Mutating an antibody Fv against a nematode phosphohexomutase domain protein

The target was the alpha-D-phosphohexomutase C-terminal domain-containing protein from Rhabditida.

Target sequence: MANYLASQNLNMKKQLFNIYNKYGFHLIRNSYWTVPENNVTKKLFNNLRENGKYPVNIDGNNCEEKYVVKHVRDLNTGFDSSQPNNKAILPLSTTSDMITFTLASGSLVTLRASGTEPKIKYYIELQTEPGKTENDLEQVENELNQLENNVVQTLLQPEKYGLISR

Starting Fv, numbered sequentially along each chain: VH: QVQLQESGPGLVKPSETLSLTCTVSGYSITRGYSWNWIRQPFGKGLEWMGYINSKGNTLFNPSLKNRVTISRDTSKNQFSLKLSSVTAADTAVYYCARLAEILMIDYWGQGTTVTVSS VL: DIQMTQSPSSLSASVGDRVTITCRASQDINDALNWYQQKPGKAPKLLIYYAEELQSGVPSRFSGSGSGTDYTFTISSLQPEDIATYFCQQGNNYPLTFGGGTKLEIK

Structure prediction before any mutation:
Amino acid sequence: MANYLASQNLNMKKQLFNIYNKYGFHLIRNSYWTVPENNVTKKLFNNLRENGKYPVNIDGNNCEEKYVVKHVRDLNTGFDSSQPNNKAILPLSTTSDMITFTLASGSLVTLRASGTEPKIKYYIELQTEPGKTENDLEQVENELNQLENNVVQTLLQPEKYGLISR
Amino acid sequence: QVQLQESGPGLVKPSETLSLTCTVSGYSITRGYSWNWIRQPFGKGLEWMGYINSKGNTLFNPSLKNRVTISRDTSKNQFSLKLSSVTAADTAVYYCARLAEILMIDYWGQGTTVTVSS
Amino acid sequence: DIQMTQSPSSLSASVGDRVTITCRASQDINDALNWYQQKPGKAPKLLIYYAEELQSGVPSRFSGSGSGTDYTFTISSLQPEDIATYFCQQGNNYPLTFGGGTKLEIK
Repeated sequence: MANYLASQNLNMKKQLFNIYNKYGFHLIRNSYWTVPENNVTKKLFNNLRENGKYPVNIDGNNCEEKYVVKHVRDLNTGFDSSQPNNKAILPLSTTSDMITFTLASGSLVTLRASGTEPKIKYYIELQTEPGKTENDLEQVENELNQLENNVVQTLLQPEKYGLISR
Repeated sequence: QVQLQESGPGLVKPSETLSLTCTVSGYSITRGYSWNWIRQPFGKGLEWMGYINSKGNTLFNPSLKNRVTISRDTSKNQFSLKLSSVTAADTAVYYCARLAEILMIDYWGQGTTVTVSS
Repeated sequence: DIQMTQSPSSLSASVGDRVTITCRASQDINDALNWYQQKPGKAPKLLIYYAEELQSGVPSRFSGSGSGTDYTFTISSLQPEDIATYFCQQGNNYPLTFGGGTKLEIK
């Protein structure tokens, strides 16, 4: 029994990495920072909006192509640069702060306010090119960590807003 | 309003390939989101089969052992499922679905029943 | 794969009762937990996403909470139209995985 179960787990692990090799790695990061005061969340999201001038990259001054913002969708304002006339097709939410950035690399970053907790939550999806193997996992995880650091430093700015880490 | 509709044969013989198509209206499958197939054997839970995203990249559930192919026809705003070498265990209701970037499924098709029987 | 253990598998309650359903993930899923309602013969419908957020058009008697590995879905006052099977789904890792479901019936 134990040898059979260990063999099945190894086969499933091999199948997963074969899928990643053929189609690329698909890694996700969900996390949040705690907001110290009620008005900080609104201030943060309003600053990201800058009267319609959303951030153009998420790596500060490095200007790496993969961190360039290609599309922005803002459910609060109805702005959606991926649609004609920059208007969203989706149902709008006037009470929820949620902004999605699509990067030139194809990665997605969503920031949102929690409806019930003093948190700003973020979702990151990193997708890599095909051809990577299990030996590349550490590098791919480092790329995800770098992207997460860029999201935190550029978009959340915890020192500026007094955010408290998870 | 976004709508998804499955179509395809309701009966497939063992060892053959199951083929389904999802027609999407109200949103272009090349503009965003991931476009998914999910199945539900009768009286059982839901199983995610895989997706094709707005850029045409695919990912599949490794539990399906490379039997799954998902493709799209962007001119018809459709995406399709092929499941090879089917057995009676593949009898289920098949749903197409839209997966938002935070991995929630916000729109489901009505589902189509596929029976694998000789 | 992240396994989702949902309990109870079935539940019978009276109109007006508070109903609670739980999901436990085999590892931390970072609040990436969604709840679906599936009425007999119908496709699932999203009710709650990211553990706590109510989908547009969903009645306020539905709510979600939890963190880490343990998540809870609540109907504050059960209504006759809430007869359905309820599923949780994690969205932290591919492959996406679902709980086994809870069949809810009215006494």

All structures and binding outcomes described here were computed, and none was measured in an experiment.

1. Light-chain Tyr94Arg was predicted to impair binding severely relative to the starting design, the initial reference. The tyrosine, in CDR-L3, had rested against the target's strand residues His26, Ile28 and Glu125 and hydrogen-bonded to Glu125. Arginine could in principle pair with that glutamate, but the variant gave no reliable model of the complex. A complementary charge apparently could not replace the ring, and the tyrosine was kept.

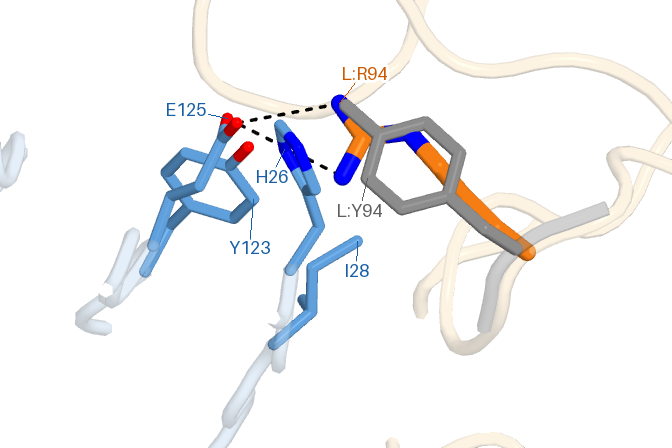
Light-chain Tyr94Arg beside target His26, Ile28, Tyr123 and Glu125, with the old side chain gray, the new one orange and target residues blue. Each close-up shows one of several predicted models, with close polar atoms joined by dashes; only those that persist from model to model count as bonds in the text.

2. For heavy-chain Thr58Asp, predicted binding was far lower. Thr58 of CDR-H2 had lain against Tyr23 in a target helix, whereas the aspartate variant could not be placed on the target with confidence. Pressing a carboxylate against an aromatic ring would probably cost it water without supplying a charged partner. The reference was unchanged.

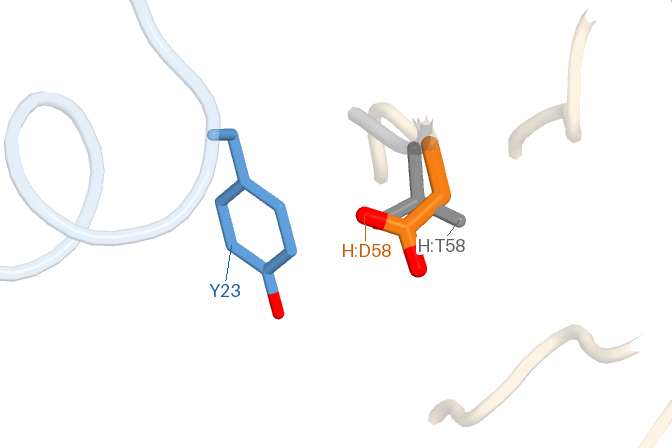
Heavy-chain Thr58Asp with target Tyr23.

3. Once heavy-chain Thr58Ile was introduced, the Fv became a tighter binder in the model. Isoleucine kept the contact with target Tyr23, although heavy-chain Arg31 lost a hydrogen bond to the backbone of target Ser82. Isoleucine branches like threonine but is larger and wholly nonpolar, so this result and the previous one suggested that Tyr23 prefers a hydrophobic neighbor. This variant became the reference.

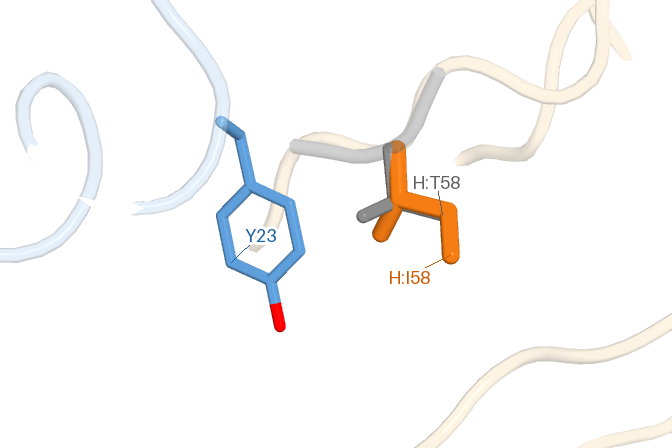
Heavy-chain Thr58Ile with target Tyr23.

4. According to the model, heavy-chain Leu59Asn likely diminished binding. This CDR-H2 leucine had bridged the target's helical Tyr20 and strand residue His26, but asparagine touched only His26. A new contact elsewhere, between heavy-chain Tyr27 and target Ile89, came with the loss of light-chain Glu53 packing against target Arg112. The polar amide was probably a poor substitute for hydrocarbon between two rings, and the leucine stayed.

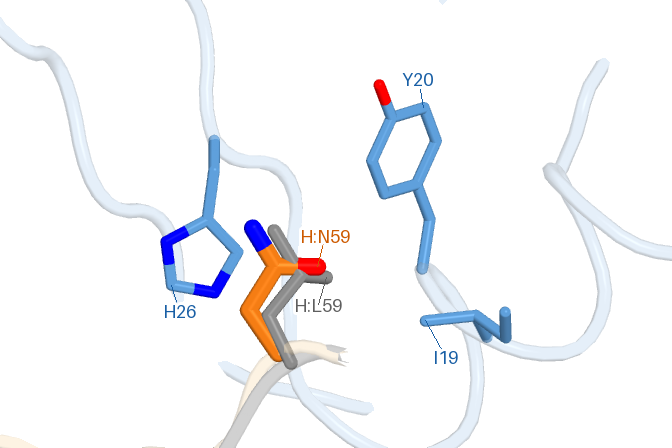
Heavy-chain Leu59Asn with target Ile19, Tyr20 and His26.

5. The heavy-chain Arg31Ser variant gained predicted affinity. In the reference, this CDR-H1 arginine lay along Gln83 in a target loop and hydrogen-bonded to it. Serine retained a bond to Gln83 and added one through the backbone with target Ser82. Heavy-chain Tyr27 and Glu101 also gained packing against target Ile89 and Tyr123, respectively, while light-chain Glu53 lost its salt bridge to target Arg112. The shorter side chain may have let the two loops settle together. The mutation joined Thr58Ile in the reference.

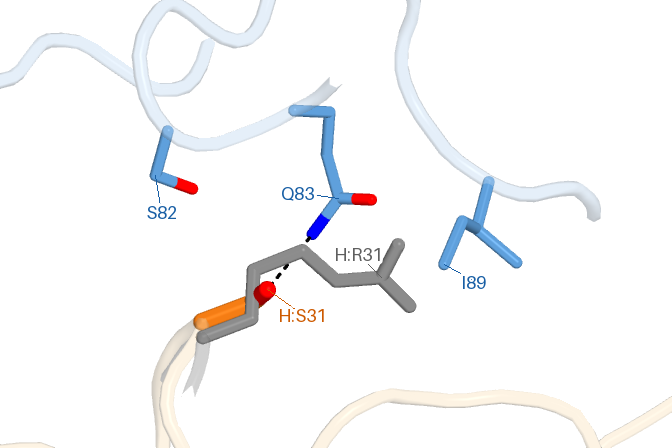
Heavy-chain Arg31Ser with target Ser82, Gln83 and Ile89.

6. With heavy-chain Phe60Leu included, the Fv was expected to track the reference closely. Both side chains at this CDR-H2 position packed against target Tyr23, which implied that a nonpolar group sufficed and a ring was optional. Elsewhere, the light-chain Glu53 salt bridge returned, while heavy-chain Pro62 and Glu101 lost contact with target Ile19 and Tyr123, respectively. The phenylalanine was retained.

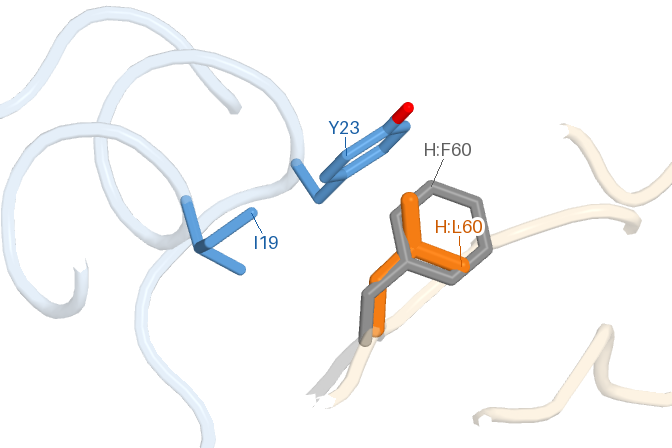
Heavy-chain Phe60Leu with target Ile19 and Tyr23.

7. Heavy-chain Phe60Trp was computed to impair binding. Tryptophan gave up the phenylalanine's contact with target Tyr23 and lay instead against Ile19, one helical turn away. The larger indole presumably did not fit where phenylalanine and leucine had. Although light-chain Glu53 again recovered its salt bridge, the mutation was discarded.

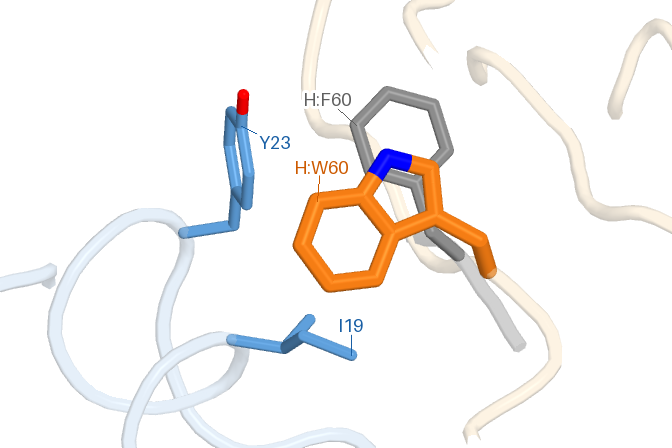
Heavy-chain Phe60Trp with target Ile19 and Tyr23.

8. For heavy-chain Leu59Asp, modelled binding was much lower. No trustworthy complex emerged to compare with the leucine's packing against target Tyr20 and His26. Aspartate resembles asparagine in shape but is charged, and it fared worse still, consistent with a site that penalizes increasing polarity. The reference again kept its leucine.

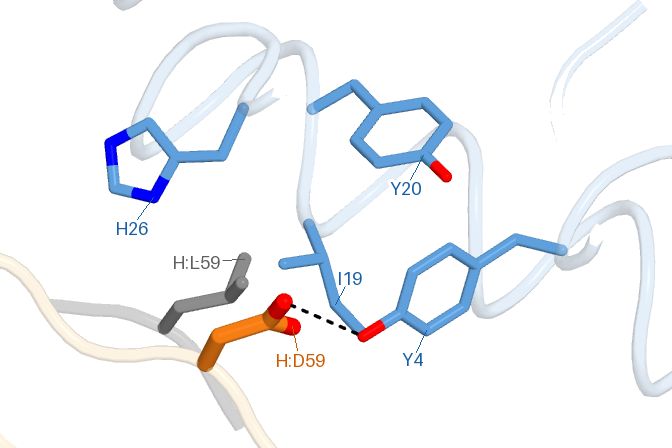
Heavy-chain Leu59Asp with target Tyr4, Ile19, Tyr20 and His26.

9. Once light-chain Tyr94Asp was introduced, the Fv became a far weaker binder by prediction. Aspartate hydrogen-bonded to target His26 but lost all the tyrosine's packing and its bond to target Glu125, which a carboxylate would tend to repel. Despite gains elsewhere, heavy-chain Ser31, Tyr51 and Asn57 also lost hydrogen bonds to target Gln83, Glu125 and Gln127, respectively. Since both charges had fared badly here, the site seemed to need the tyrosine's broad ring and perhaps its hydroxyl. The reference stood.

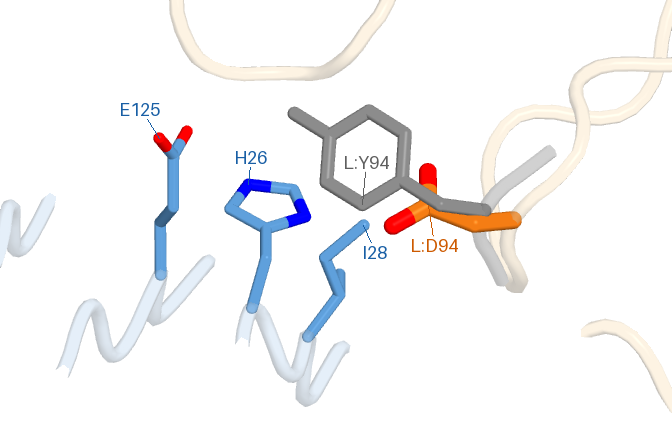
Light-chain Tyr94Asp with target His26, Ile28 and Glu125.

10. The model indicated that heavy-chain Lys55Thr likely had little effect on binding. The CDR-H2 lysine had leaned on target Gly106, while the shorter threonine made no consistent contact. With hydrogen bonds gained and lost elsewhere, the Gly106 contact appeared dispensable. The mutation was not carried forward.

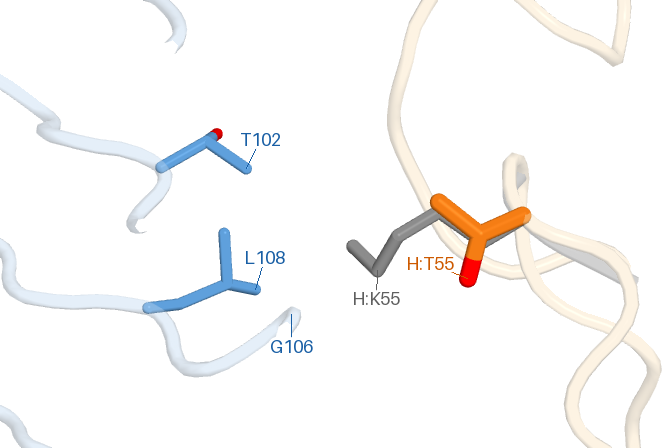
Heavy-chain Lys55Thr with target Thr102, Gly106 and Leu108.

11. The heavy-chain Leu103Ser variant gained affinity in the prediction. The CDR-H3 leucine had packed against Ile28 and Tyr123 on the target's strands, and serine exchanged that packing for a hydrogen bond to Tyr123. Heavy-chain Tyr33 gained a hydrogen bond to target Arg73 and the light-chain Glu53 salt bridge reappeared, while heavy-chain Glu101 lost its contacts with Tyr123. Those same shifts had accompanied Lys55Thr without benefit, so the serine's own bond or smaller size was the likelier explanation. This variant became the reference.

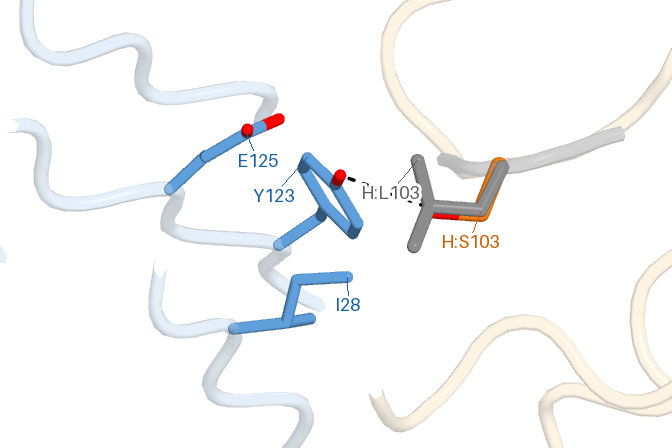
Heavy-chain Leu103Ser with target Ile28, Tyr123 and Glu125.

12. With heavy-chain Glu101Gly included, the Fv was expected to underperform the reference. The CDR-H3 glutamate had formed a salt bridge with target Arg73 and packed against target Thr100, whereas glycine only grazed target Leu108, Thr110 and Tyr123. New packing between heavy-chain Tyr107 and target Pro91 evidently did not compensate for the missing side chain, and glycine may also have loosened the loop. The glutamate was kept.

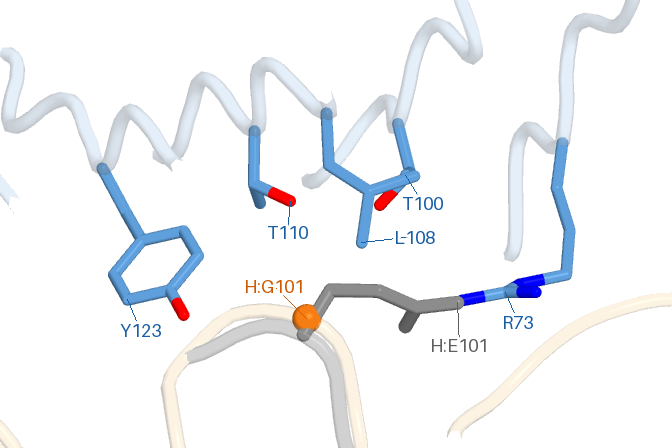
Heavy-chain Glu101Gly with target Arg73, Thr100, Leu108, Thr110 and Tyr123.

13. Heavy-chain Ala100Pro left predicted binding about where it was. Neither residue at this CDR-H3 position engaged the target steadily. Proline restricts the backbone, and several polar contacts were rearranged, with light-chain Glu53 replacing light-chain Asp31 in a salt bridge to target Lys121. The changes seemed to balance, and the alanine remained.

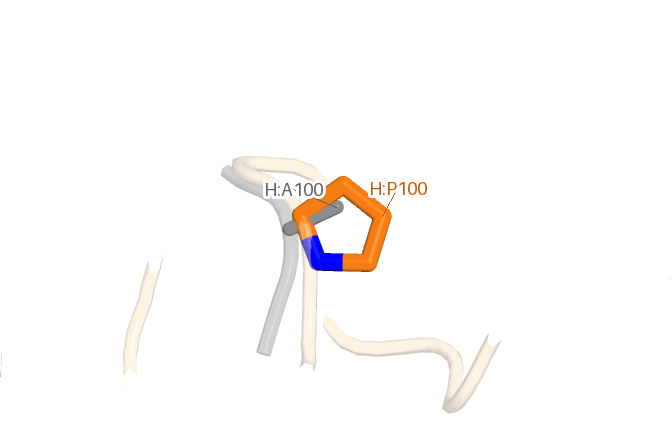
Heavy-chain Ala100Pro, with no target residue near enough to be drawn.

14. For light-chain Glu52Arg, computed binding was roughly steady. The CDR-L2 glutamate had hydrogen-bonded to Thr116 in a target loop while sitting near the like-charged target Glu117. Arginine lost that bond and formed a salt bridge with Glu117, but came close to the positive target Lys121. Reversing the charge apparently traded one repulsion for another, and the mutation was not adopted.

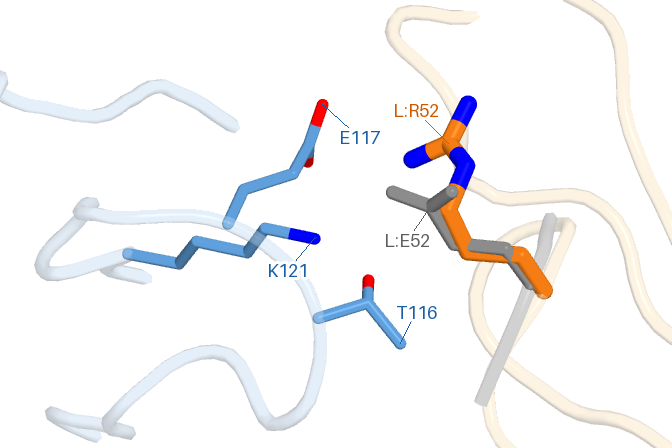
Light-chain Glu52Arg with target Thr116, Glu117 and Lys121.

The best design was therefore the reference from round 11, carrying heavy-chain Arg31Ser, Thr58Ile and Leu103Ser. It was predicted to bind far better than the starting Fv, with a confidently modelled interface.

Final sequence: VH: QVQLQESGPGLVKPSETLSLTCTVSGYSITSGYSWNWIRQPFGKGLEWMGYINSKGNILFNPSLKNRVTISRDTSKNQFSLKLSSVTAADTAVYYCARLAEISMIDYWGQGTTVTVSS VL: DIQMTQSPSSLSASVGDRVTITCRASQDINDALNWYQQKPGKAPKLLIYYAEELQSGVPSRFSGSGSGTDYTFTISSLQPEDIATYFCQQGNNYPLTFGGGTKLEIK

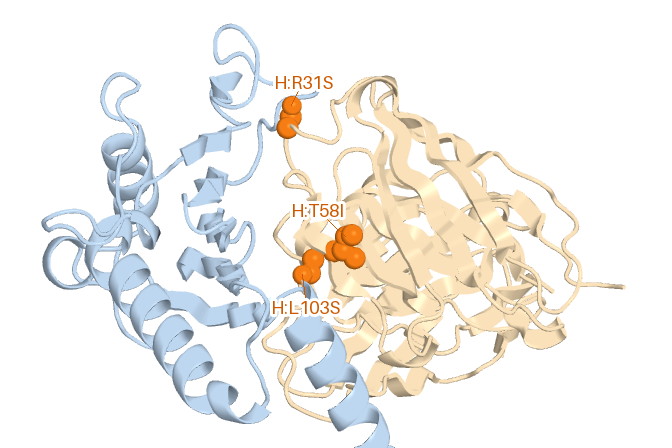
The final complex, with the target pale blue, the binder pale orange and the side chains that differ from the start shown as orange spheres.

Against this target, the predictions favored nonpolar side chains along the helix bearing Tyr20 and Tyr23: isoleucine at heavy-chain 58, leucine at 59, and phenylalanine or leucine at 60. On the target's strands, they favored tyrosine at light-chain 94 against His26, Ile28 and Glu125, and glutamate at heavy-chain 101 opposite Arg73. Small hydrogen-bonding serines were preferred at heavy-chain 31, beside the target's Ser82 loop, and at heavy-chain 103, beside target Tyr123. Heavy-chain 55 and 100 and light-chain 52 tolerated the one substitution tried at each. The predictions argued most strongly against aspartate at heavy-chain 58 or 59 and either charge at light-chain 94, and also against asparagine at heavy-chain 59, tryptophan at 60 and glycine at 101.